The target is a Roadblock/LAMTOR2 domain-containing protein from Neisseriaceae.

Target sequence: MFMNAQMIQLTLNELNASSEDILASALISNDGLPVVTALSADVDGDRVGGMTAALLSLGTRVTKELRCGNMNQVIVRGDEGYLLLLEANEEMVLVVTAKEDAKLGLILFQARSAIKNLWN

Starting minibinder: MTRVERIYAAFEELLNSPDIDEEEFEARYFDLRDQLVDVLVAGDLTFDEFFEIFKKFRDKRRARRAARQ

Nothing here is measured: every structure and every effect on binding comes from a prediction model.

The first design makes three edits to the starting binder, our initial reference: p.Arg33Ser, p.Phe47Met and p.Arg58Tyr. Binder Arg33 rests on target Ser57, and Phe47 covers target Arg47, Gly50 and Met51. Binder Arg58 lies against target Asp31 and Leu33, hydrogen-bonds to the Gly32 backbone and forms a salt bridge with Asp46. The binder bearing these edits is predicted to engage the target far less tightly than the reference does. No reliable pose emerges. Losing a cation between two target aspartates is a plausible cause, but the edits can't be separated.

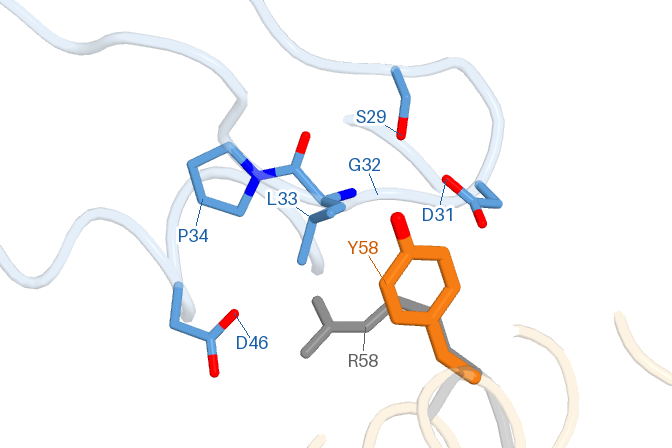
p.Arg58Tyr laid onto the reference pose, with the old side chain gray, the new one orange and target residues, including Asp31, Leu33 and Asp46, blue. The close-ups each come from a single predicted structure, whose polar contacts are dashed; only those that persist from model to model count as bonds in the text.

The next design combines p.Arg33Thr, p.Asp48Glu and p.Arg58Tyr. The two arginines have the contacts just described, and binder Asp48 pairs with target Arg47. This variant is a much weaker binder than the reference in the prediction, and again can't be placed with confidence. Glutamate keeps the charge at 48, so suspicion falls more naturally on the lost arginines.

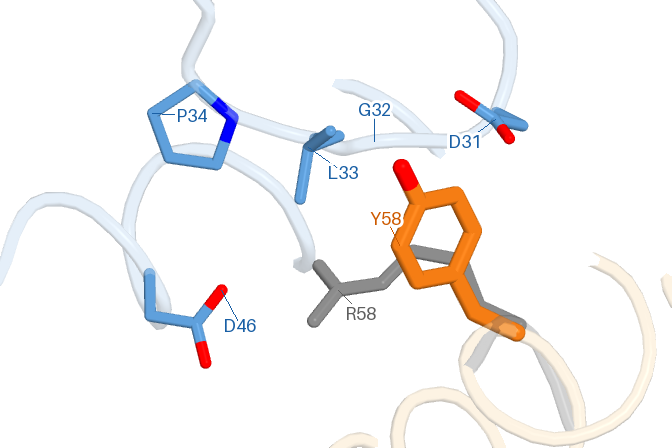
p.Arg58Tyr overlaid on the reference pose beside target Asp31, Gly32, Leu33 and Asp46.

Now take p.Val37Ser, p.Phe51Tyr and p.Phe54Tyr. On the binder, Val37 touches target Ala54, Ser57 and Leu58; Phe51 touches target Asp46, Arg47 and Gly50; and Phe54 touches target Gly32, Gly50 and Ala53. There is reason to expect that these edits make binding much weaker. The modelled complex is too uncertain to inspect, but each edit brings a hydroxyl toward a largely nonpolar patch, where it may lose water without finding a partner.

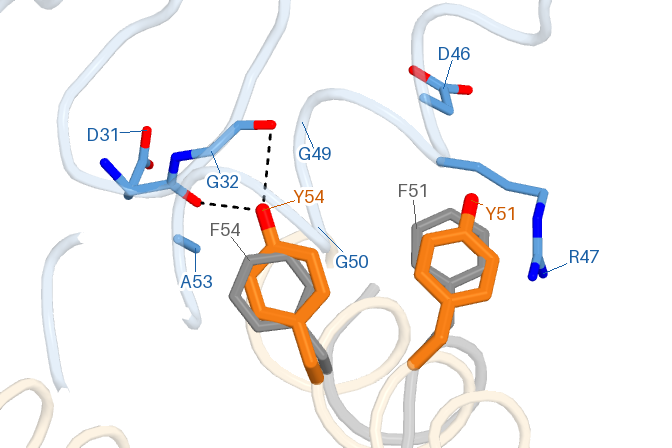
p.Phe54Tyr and p.Phe51Tyr with target Gly32, Asp46, Arg47, Gly50 and Ala53.

The edit p.Asp21Pro falls in a binder loop with no lasting target contact. Were the binder to take it on, the predicted result would be essentially no change in binding. Proline stays off the target too, and any loop stiffening seems not to matter. The starting binder remains the reference.

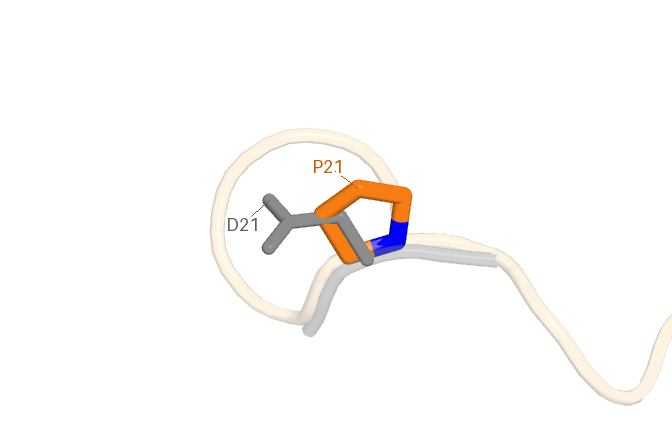
p.Asp21Pro, with no target residue near enough to draw.

Next come p.Val37Tyr, p.Phe50Tyr and p.Arg58Ile. Binder Val37 sits against target Ala54, Ser57 and Leu58, Phe50 grazes target Gly50 and Ala54, and Arg58 links the target's Asp31 loop to Asp46. The binder bearing them is computed to engage the target far less tightly than the reference. There is no trustworthy pose, though tyrosine may crowd position 37, and isoleucine cannot supply arginine's polar bonds.

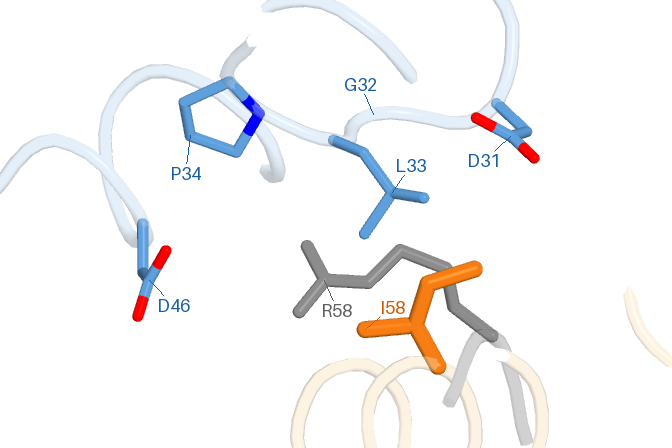
p.Arg58Ile near target Asp31, Gly32, Leu33 and Asp46.

Another design carries p.Glu13Ala, p.Phe51Leu and p.Arg65His. Of these binder residues only Phe51 steadily touches the target, at Asp46, Arg47 and Gly50. This variant is a stronger predicted binder than the reference and replaces it, with all three edits kept. Leu51 retains target Asp46 and Arg47, binder Phe50 now settles onto target Gly50, and Ala13 and His65 make no steady contact. A smaller side chain at 51 may let its neighbour seat better, although the other edits could contribute.

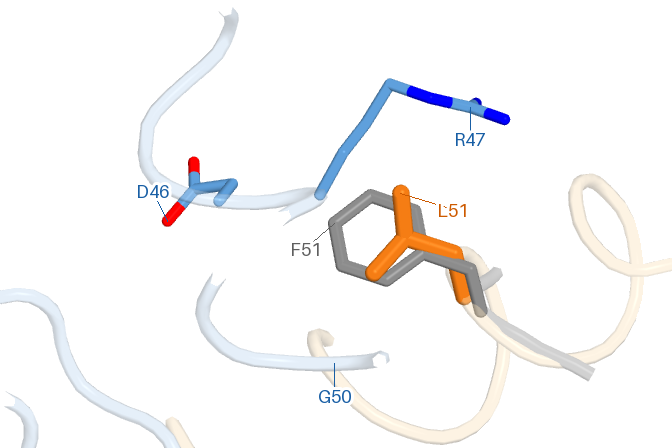
p.Phe51Leu against target Asp46, Arg47 and Gly50.

On that background come p.Val37Thr, p.Leu51Ser and p.Arg58His. Binder Val37 contacts target Ala54, Ser57 and Leu58, Leu51 contacts target Asp46 and Arg47, and Arg58 still holds the target's Asp31 loop and Asp46. There is reason to expect much weaker binding, and the model settles on no convincing arrangement. Serine probably gives up packing, while histidine is shorter than arginine and mostly neutral, a poor match for an acidic site.

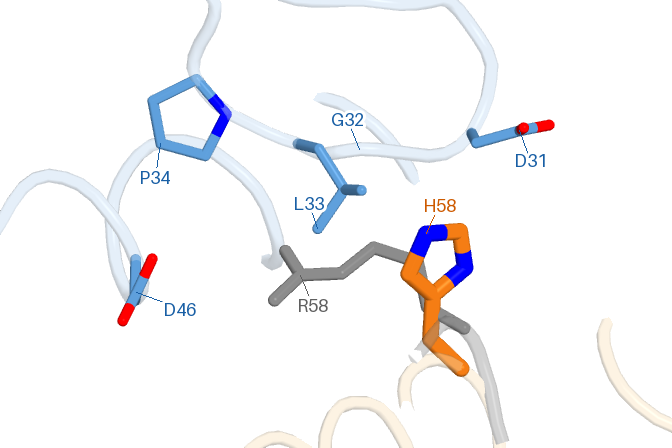
p.Arg58His beside target Asp31, Gly32, Leu33 and Asp46.

Consider p.Asp38Glu, p.Val41Ala and p.Phe50Ser. Binder Asp38 forms a salt bridge with target Arg61, Val41 just brushes target Leu58, and Phe50 lies on target Gly50. Were the binder to take these on, the result would be a large predicted loss of binding. With no dependable pose, one guess is that removing the Phe50 ring takes away both interface surface and support for the binder's own helices.

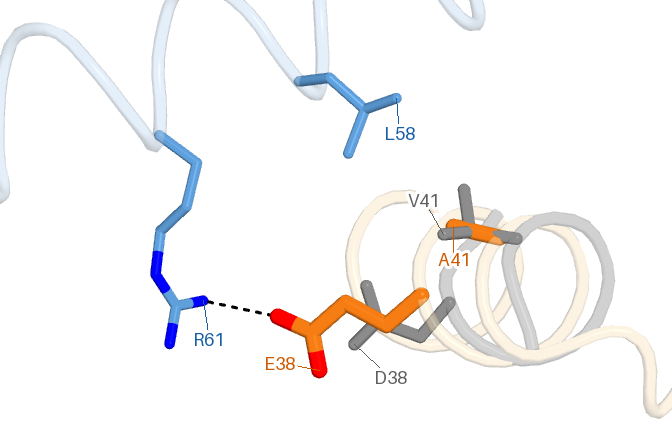
p.Asp38Glu and p.Val41Ala with target Leu58 and Arg61.

The single edit p.Asp38Gln changes that same partner of target Arg61. The binder bearing it is predicted to engage the target about as tightly as the reference does, and it is not carried forward. Gln38 only skims the arginine, so this salt bridge appears dispensable, perhaps because water competes well for both charges.

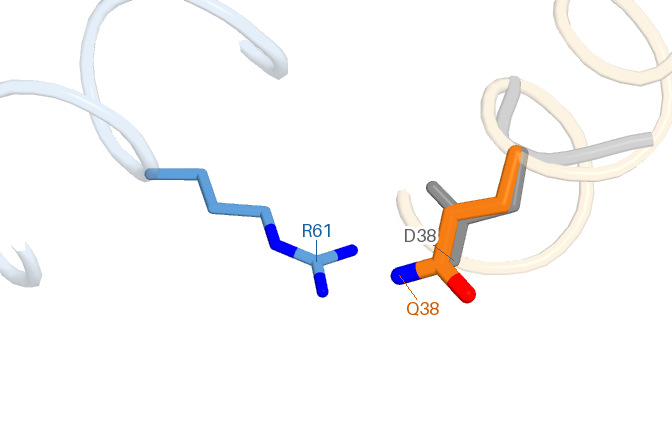
p.Asp38Gln next to target Arg61.

The next set is p.Phe50Trp, p.Leu51Tyr and p.Arg62Gln. Binder Phe50 touches target Gly50, and Leu51 touches target Asp46 and Arg47. Binder Arg62 hydrogen-bonds to target Ser29, pairs with Asp31 and leans on Leu33. This variant is modelled as a far weaker binder than the reference. Trp50 adds target Ala54 and Tyr51 hydrogen-bonds to target Asp46, but Gln62 keeps only target Leu33. Binder Tyr29 and Arg33 gain bonds to the target loop, while binder Val37, Phe47 and Phe54 lose some packing. The larger rings may shift the binder, compounding the lost salt bridge.

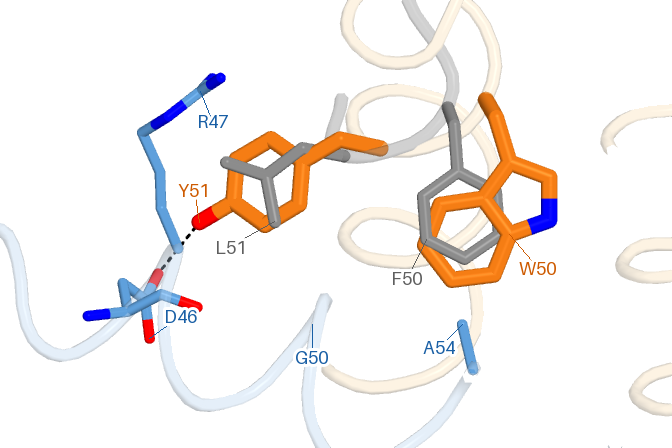
p.Leu51Tyr and p.Phe50Trp with target Asp46, Arg47, Gly50 and Ala54.

Then there are p.Asp38Tyr, p.Phe50His and p.Phe54Thr. Binder Asp38 pairs with target Arg61, and the two phenylalanines between them cover target Gly32, Gly50 and Ala53. There is reason to expect that this combination weakens binding greatly. Tyr38 reaches target Leu58 and hydrogen-bonds to Arg61, and binder Arg33 finds the target's Asn30 backbone. However, His50 hardly reaches target Ala54, and Thr54 has no steady contact. Gains at the edges apparently can't repay lost nonpolar packing at the centre.

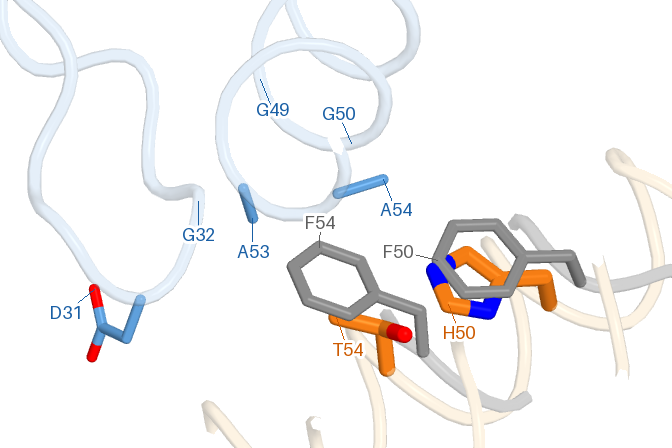
p.Phe54Thr and p.Phe50His with target Gly32, Gly50, Ala53 and Ala54.

The edit p.Val4Leu sits in the binder's first helix, where valine has no regular contact with the target. Were the binder to adopt it, binding would be expected to stay about the same. Leucine makes no steady contact either, which likely explains the result, and the reference stands.

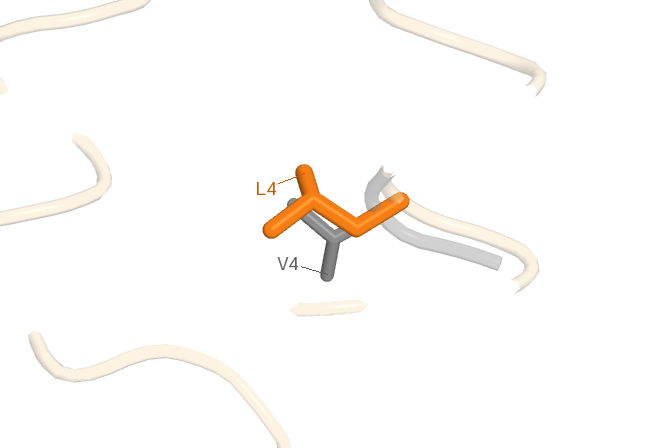
p.Val4Leu, with no target residue within drawing range.

Another design brings p.Leu51Trp, p.Lys55Arg and p.Arg58Phe. Binder Leu51 lies against target Asp46 and Arg47. Binder Lys55 and Arg58 both pair with that aspartate, and Arg58 also grips the target's Asp31 loop. The binder bearing these edits is predicted to engage far less tightly than the reference, and its placement is unresolved. The charge at 55 survives, so bulk at 51 and lost polar bonds at 58 are the likelier causes.

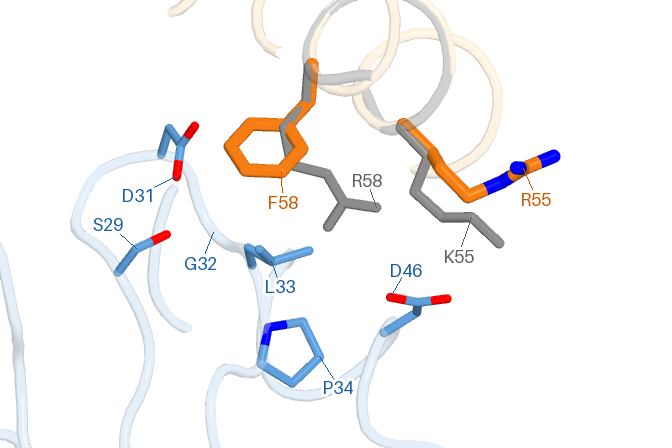
p.Arg58Phe and p.Lys55Arg laid onto the reference pose near target Asp31, Leu33 and Asp46.

Now consider p.Val37Ala, p.Asp38Val and p.Phe54Leu. Binder Val37 touches target Ala54, Ser57 and Leu58, Asp38 pairs with target Arg61, and Phe54 covers target Gly32, Gly50 and Ala53. This variant is a stronger binder by prediction and becomes the reference. Ala37 rests on target Leu58, Val38 on target Arg61 and Leu54 on target Ala53. Binder Arg33 now reaches target Ala53 and hydrogen-bonds to Ser57 and the Asn30 backbone. Compact nonpolar side chains may allow a closer approach to this flat surface, though no single edit can be credited.

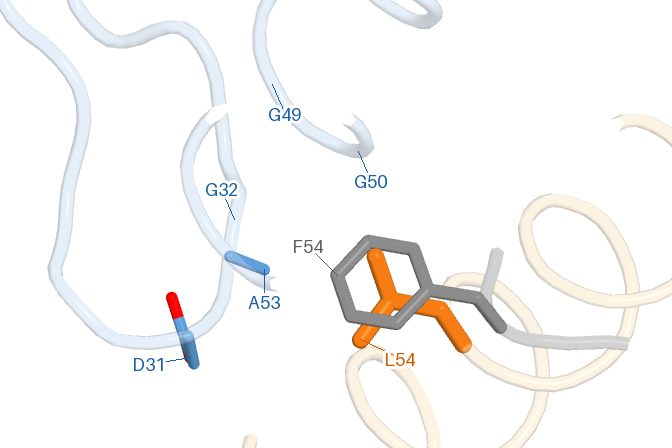
p.Phe54Leu facing target Gly32, Gly50 and Ala53.

Next, p.Arg33Gln alone replaces the arginine that touches target Asn30, Ala53 and Ser57. There is reason to expect that it makes binding stronger, so this design takes over as the reference. Gln33 keeps only the hydrogen bond to the Asn30 backbone, and binder Phe30 gains contact with that same target residue. Glutamine may offer the useful bond without a long, charged side chain to accommodate.

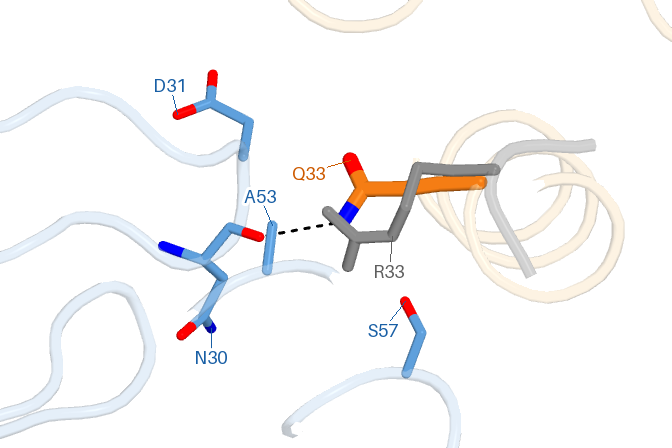
p.Arg33Gln among target Asn30, Asp31, Ala53 and Ser57.

With p.Leu51Ile, the binder leucine that contacts target Asp46 and Arg47 becomes its isomer. Were the binder to take this on, the predicted result would be a loss of binding, so leucine stays. Ile51 keeps Arg47 but loses Asp46, although binder Lys55 gains packing on that aspartate. Shape seems to matter here, since branching closer to the backbone probably leaves isoleucine unable to span both residues.

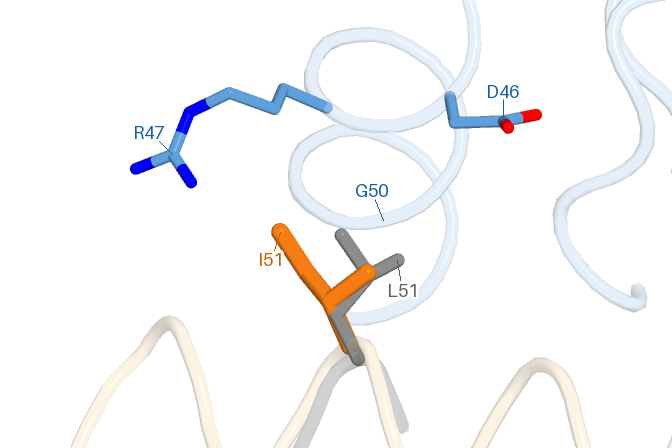
p.Leu51Ile against target Asp46, Arg47 and Gly50.

The following design has p.Asp34Gln, p.Phe47Tyr and p.Leu51Gln. Binder Asp34 hydrogen-bonds to target Ser57 and touches target Arg61, Phe47 covers target Arg47, Gly50 and Met51, and Leu51 meets target Asp46 and Arg47. The binder bearing them is computed to engage far less tightly than the reference. Gln34 touches target Ser57 and Thr60 without the hydrogen bond, while Tyr47 and Gln51 bond to the target backbone, and binder Arg58 gains loop contacts. Packing is lost at binder positions 38, 50 and 51, as is the Lys55 salt bridge. The new polar bonds probably can't offset those losses.

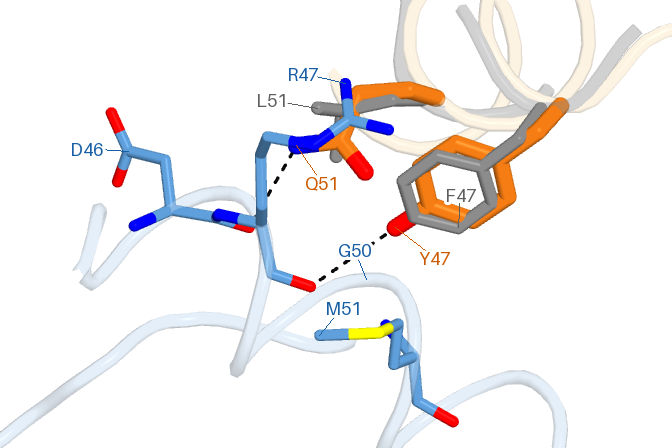
p.Phe47Tyr and p.Leu51Gln with target Asp46, Arg47, Gly50 and Met51.

The edit p.Pro18Glu alters a binder loop residue with no persistent target contact. This variant is about the same as the reference in predicted binding and isn't kept. Glutamate finds no steady partner either, presumably because the loop lies outside the interface.

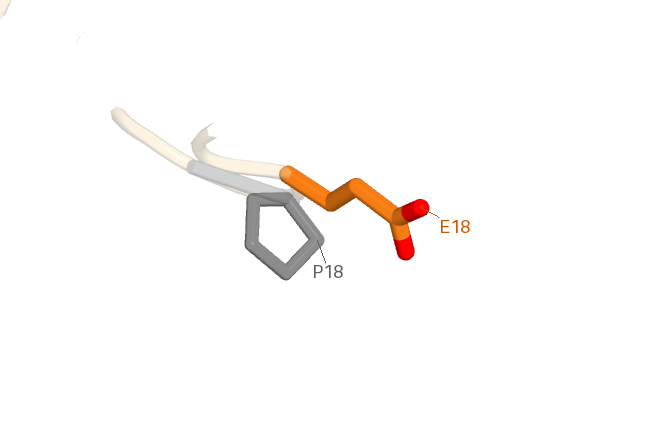
p.Pro18Glu, with no target residue close enough to show.

Take p.Asp34Asn, p.Asp48Glu and p.Phe50Trp together. Binder Asp34 contacts target Ser57 and Arg61, Asp48 pairs with target Arg47, and Phe50 lies on target Gly50 and Ala54. There is reason to expect that these edits make binding weaker. Asn34 keeps the Ser57 hydrogen bond but loses target Arg61, and Glu48 keeps its salt bridge. Trp50 bonds to the target's Gly50 backbone and covers Ala53 and Ala54, while binder Leu51 comes off target Asp46. The larger ring may displace its neighbour, or the charge at 34 may be missed.

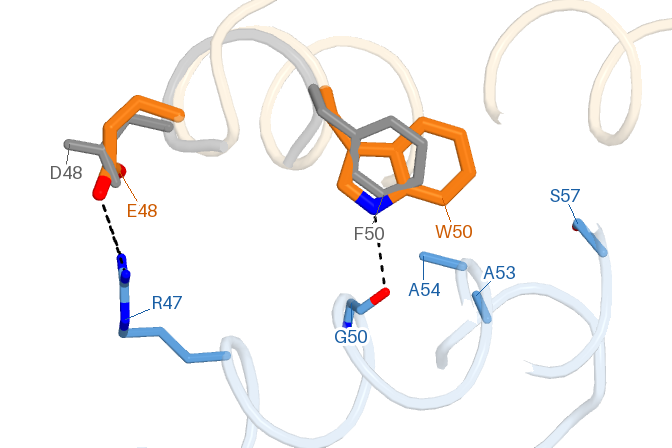
p.Phe50Trp and p.Asp48Glu with target Arg47, Gly50, Ala53 and Ala54.

The best design overall carries p.Glu13Ala, p.Arg33Gln, p.Val37Ala, p.Asp38Val, p.Phe51Leu, p.Phe54Leu and p.Arg65His. It is predicted to bind far better than the starting binder, with a confidently modelled interface.

Final sequence: MTRVERIYAAFEALLNSPDIDEEEFEARYFDLQDQLAVVLVAGDLTFDEFLEILKKFRDKRRARHAARQ

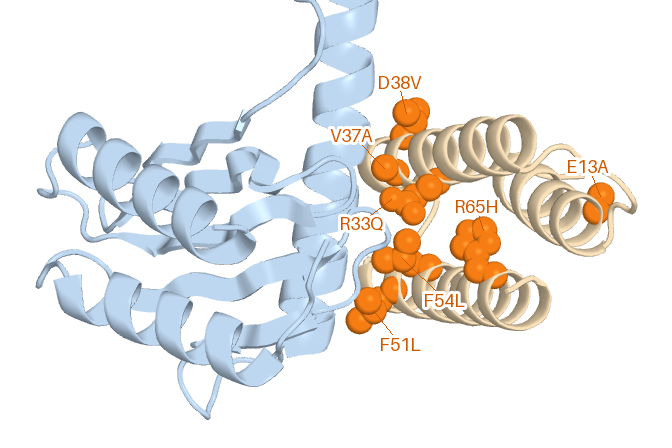
The final complex, with the target pale blue, the binder pale orange and side chains that differ from the start as orange spheres.

The predictions favor a compact nonpolar face, from the binder's second and third helices, against the target stretch from Gly50 to Leu58. On the binder that means Phe47 and Phe50, leucines at 51 and 54, Ala37, and valines at 38 and 41. The target's glycine and alanines offer no side-chain hydrogen bonds, which may explain the preference. Leucine beats isoleucine at 51 in a direct comparison, and position 38 needs no charge.

Around that face they favor matched polar groups. Binder Gln33, preferred over arginine as a single edit, bonds to the target's Asn30 backbone, with binder Phe30 packed alongside. Binder Asp34 bonds to target Ser57, Asp48 pairs with target Arg47, and Lys55 with target Asp46. Binder Arg58, Arg61 and Arg62 gather around the target's Asp31 loop.

The predictions argue against replacing binder Arg58, putting polar side chains at binder positions 37, 50, 51 or 54, or placing larger rings at 50 or 51, even when that adds hydrogen bonds. Those warnings all come from combined edits, so they are firmer as a pattern than for any one position.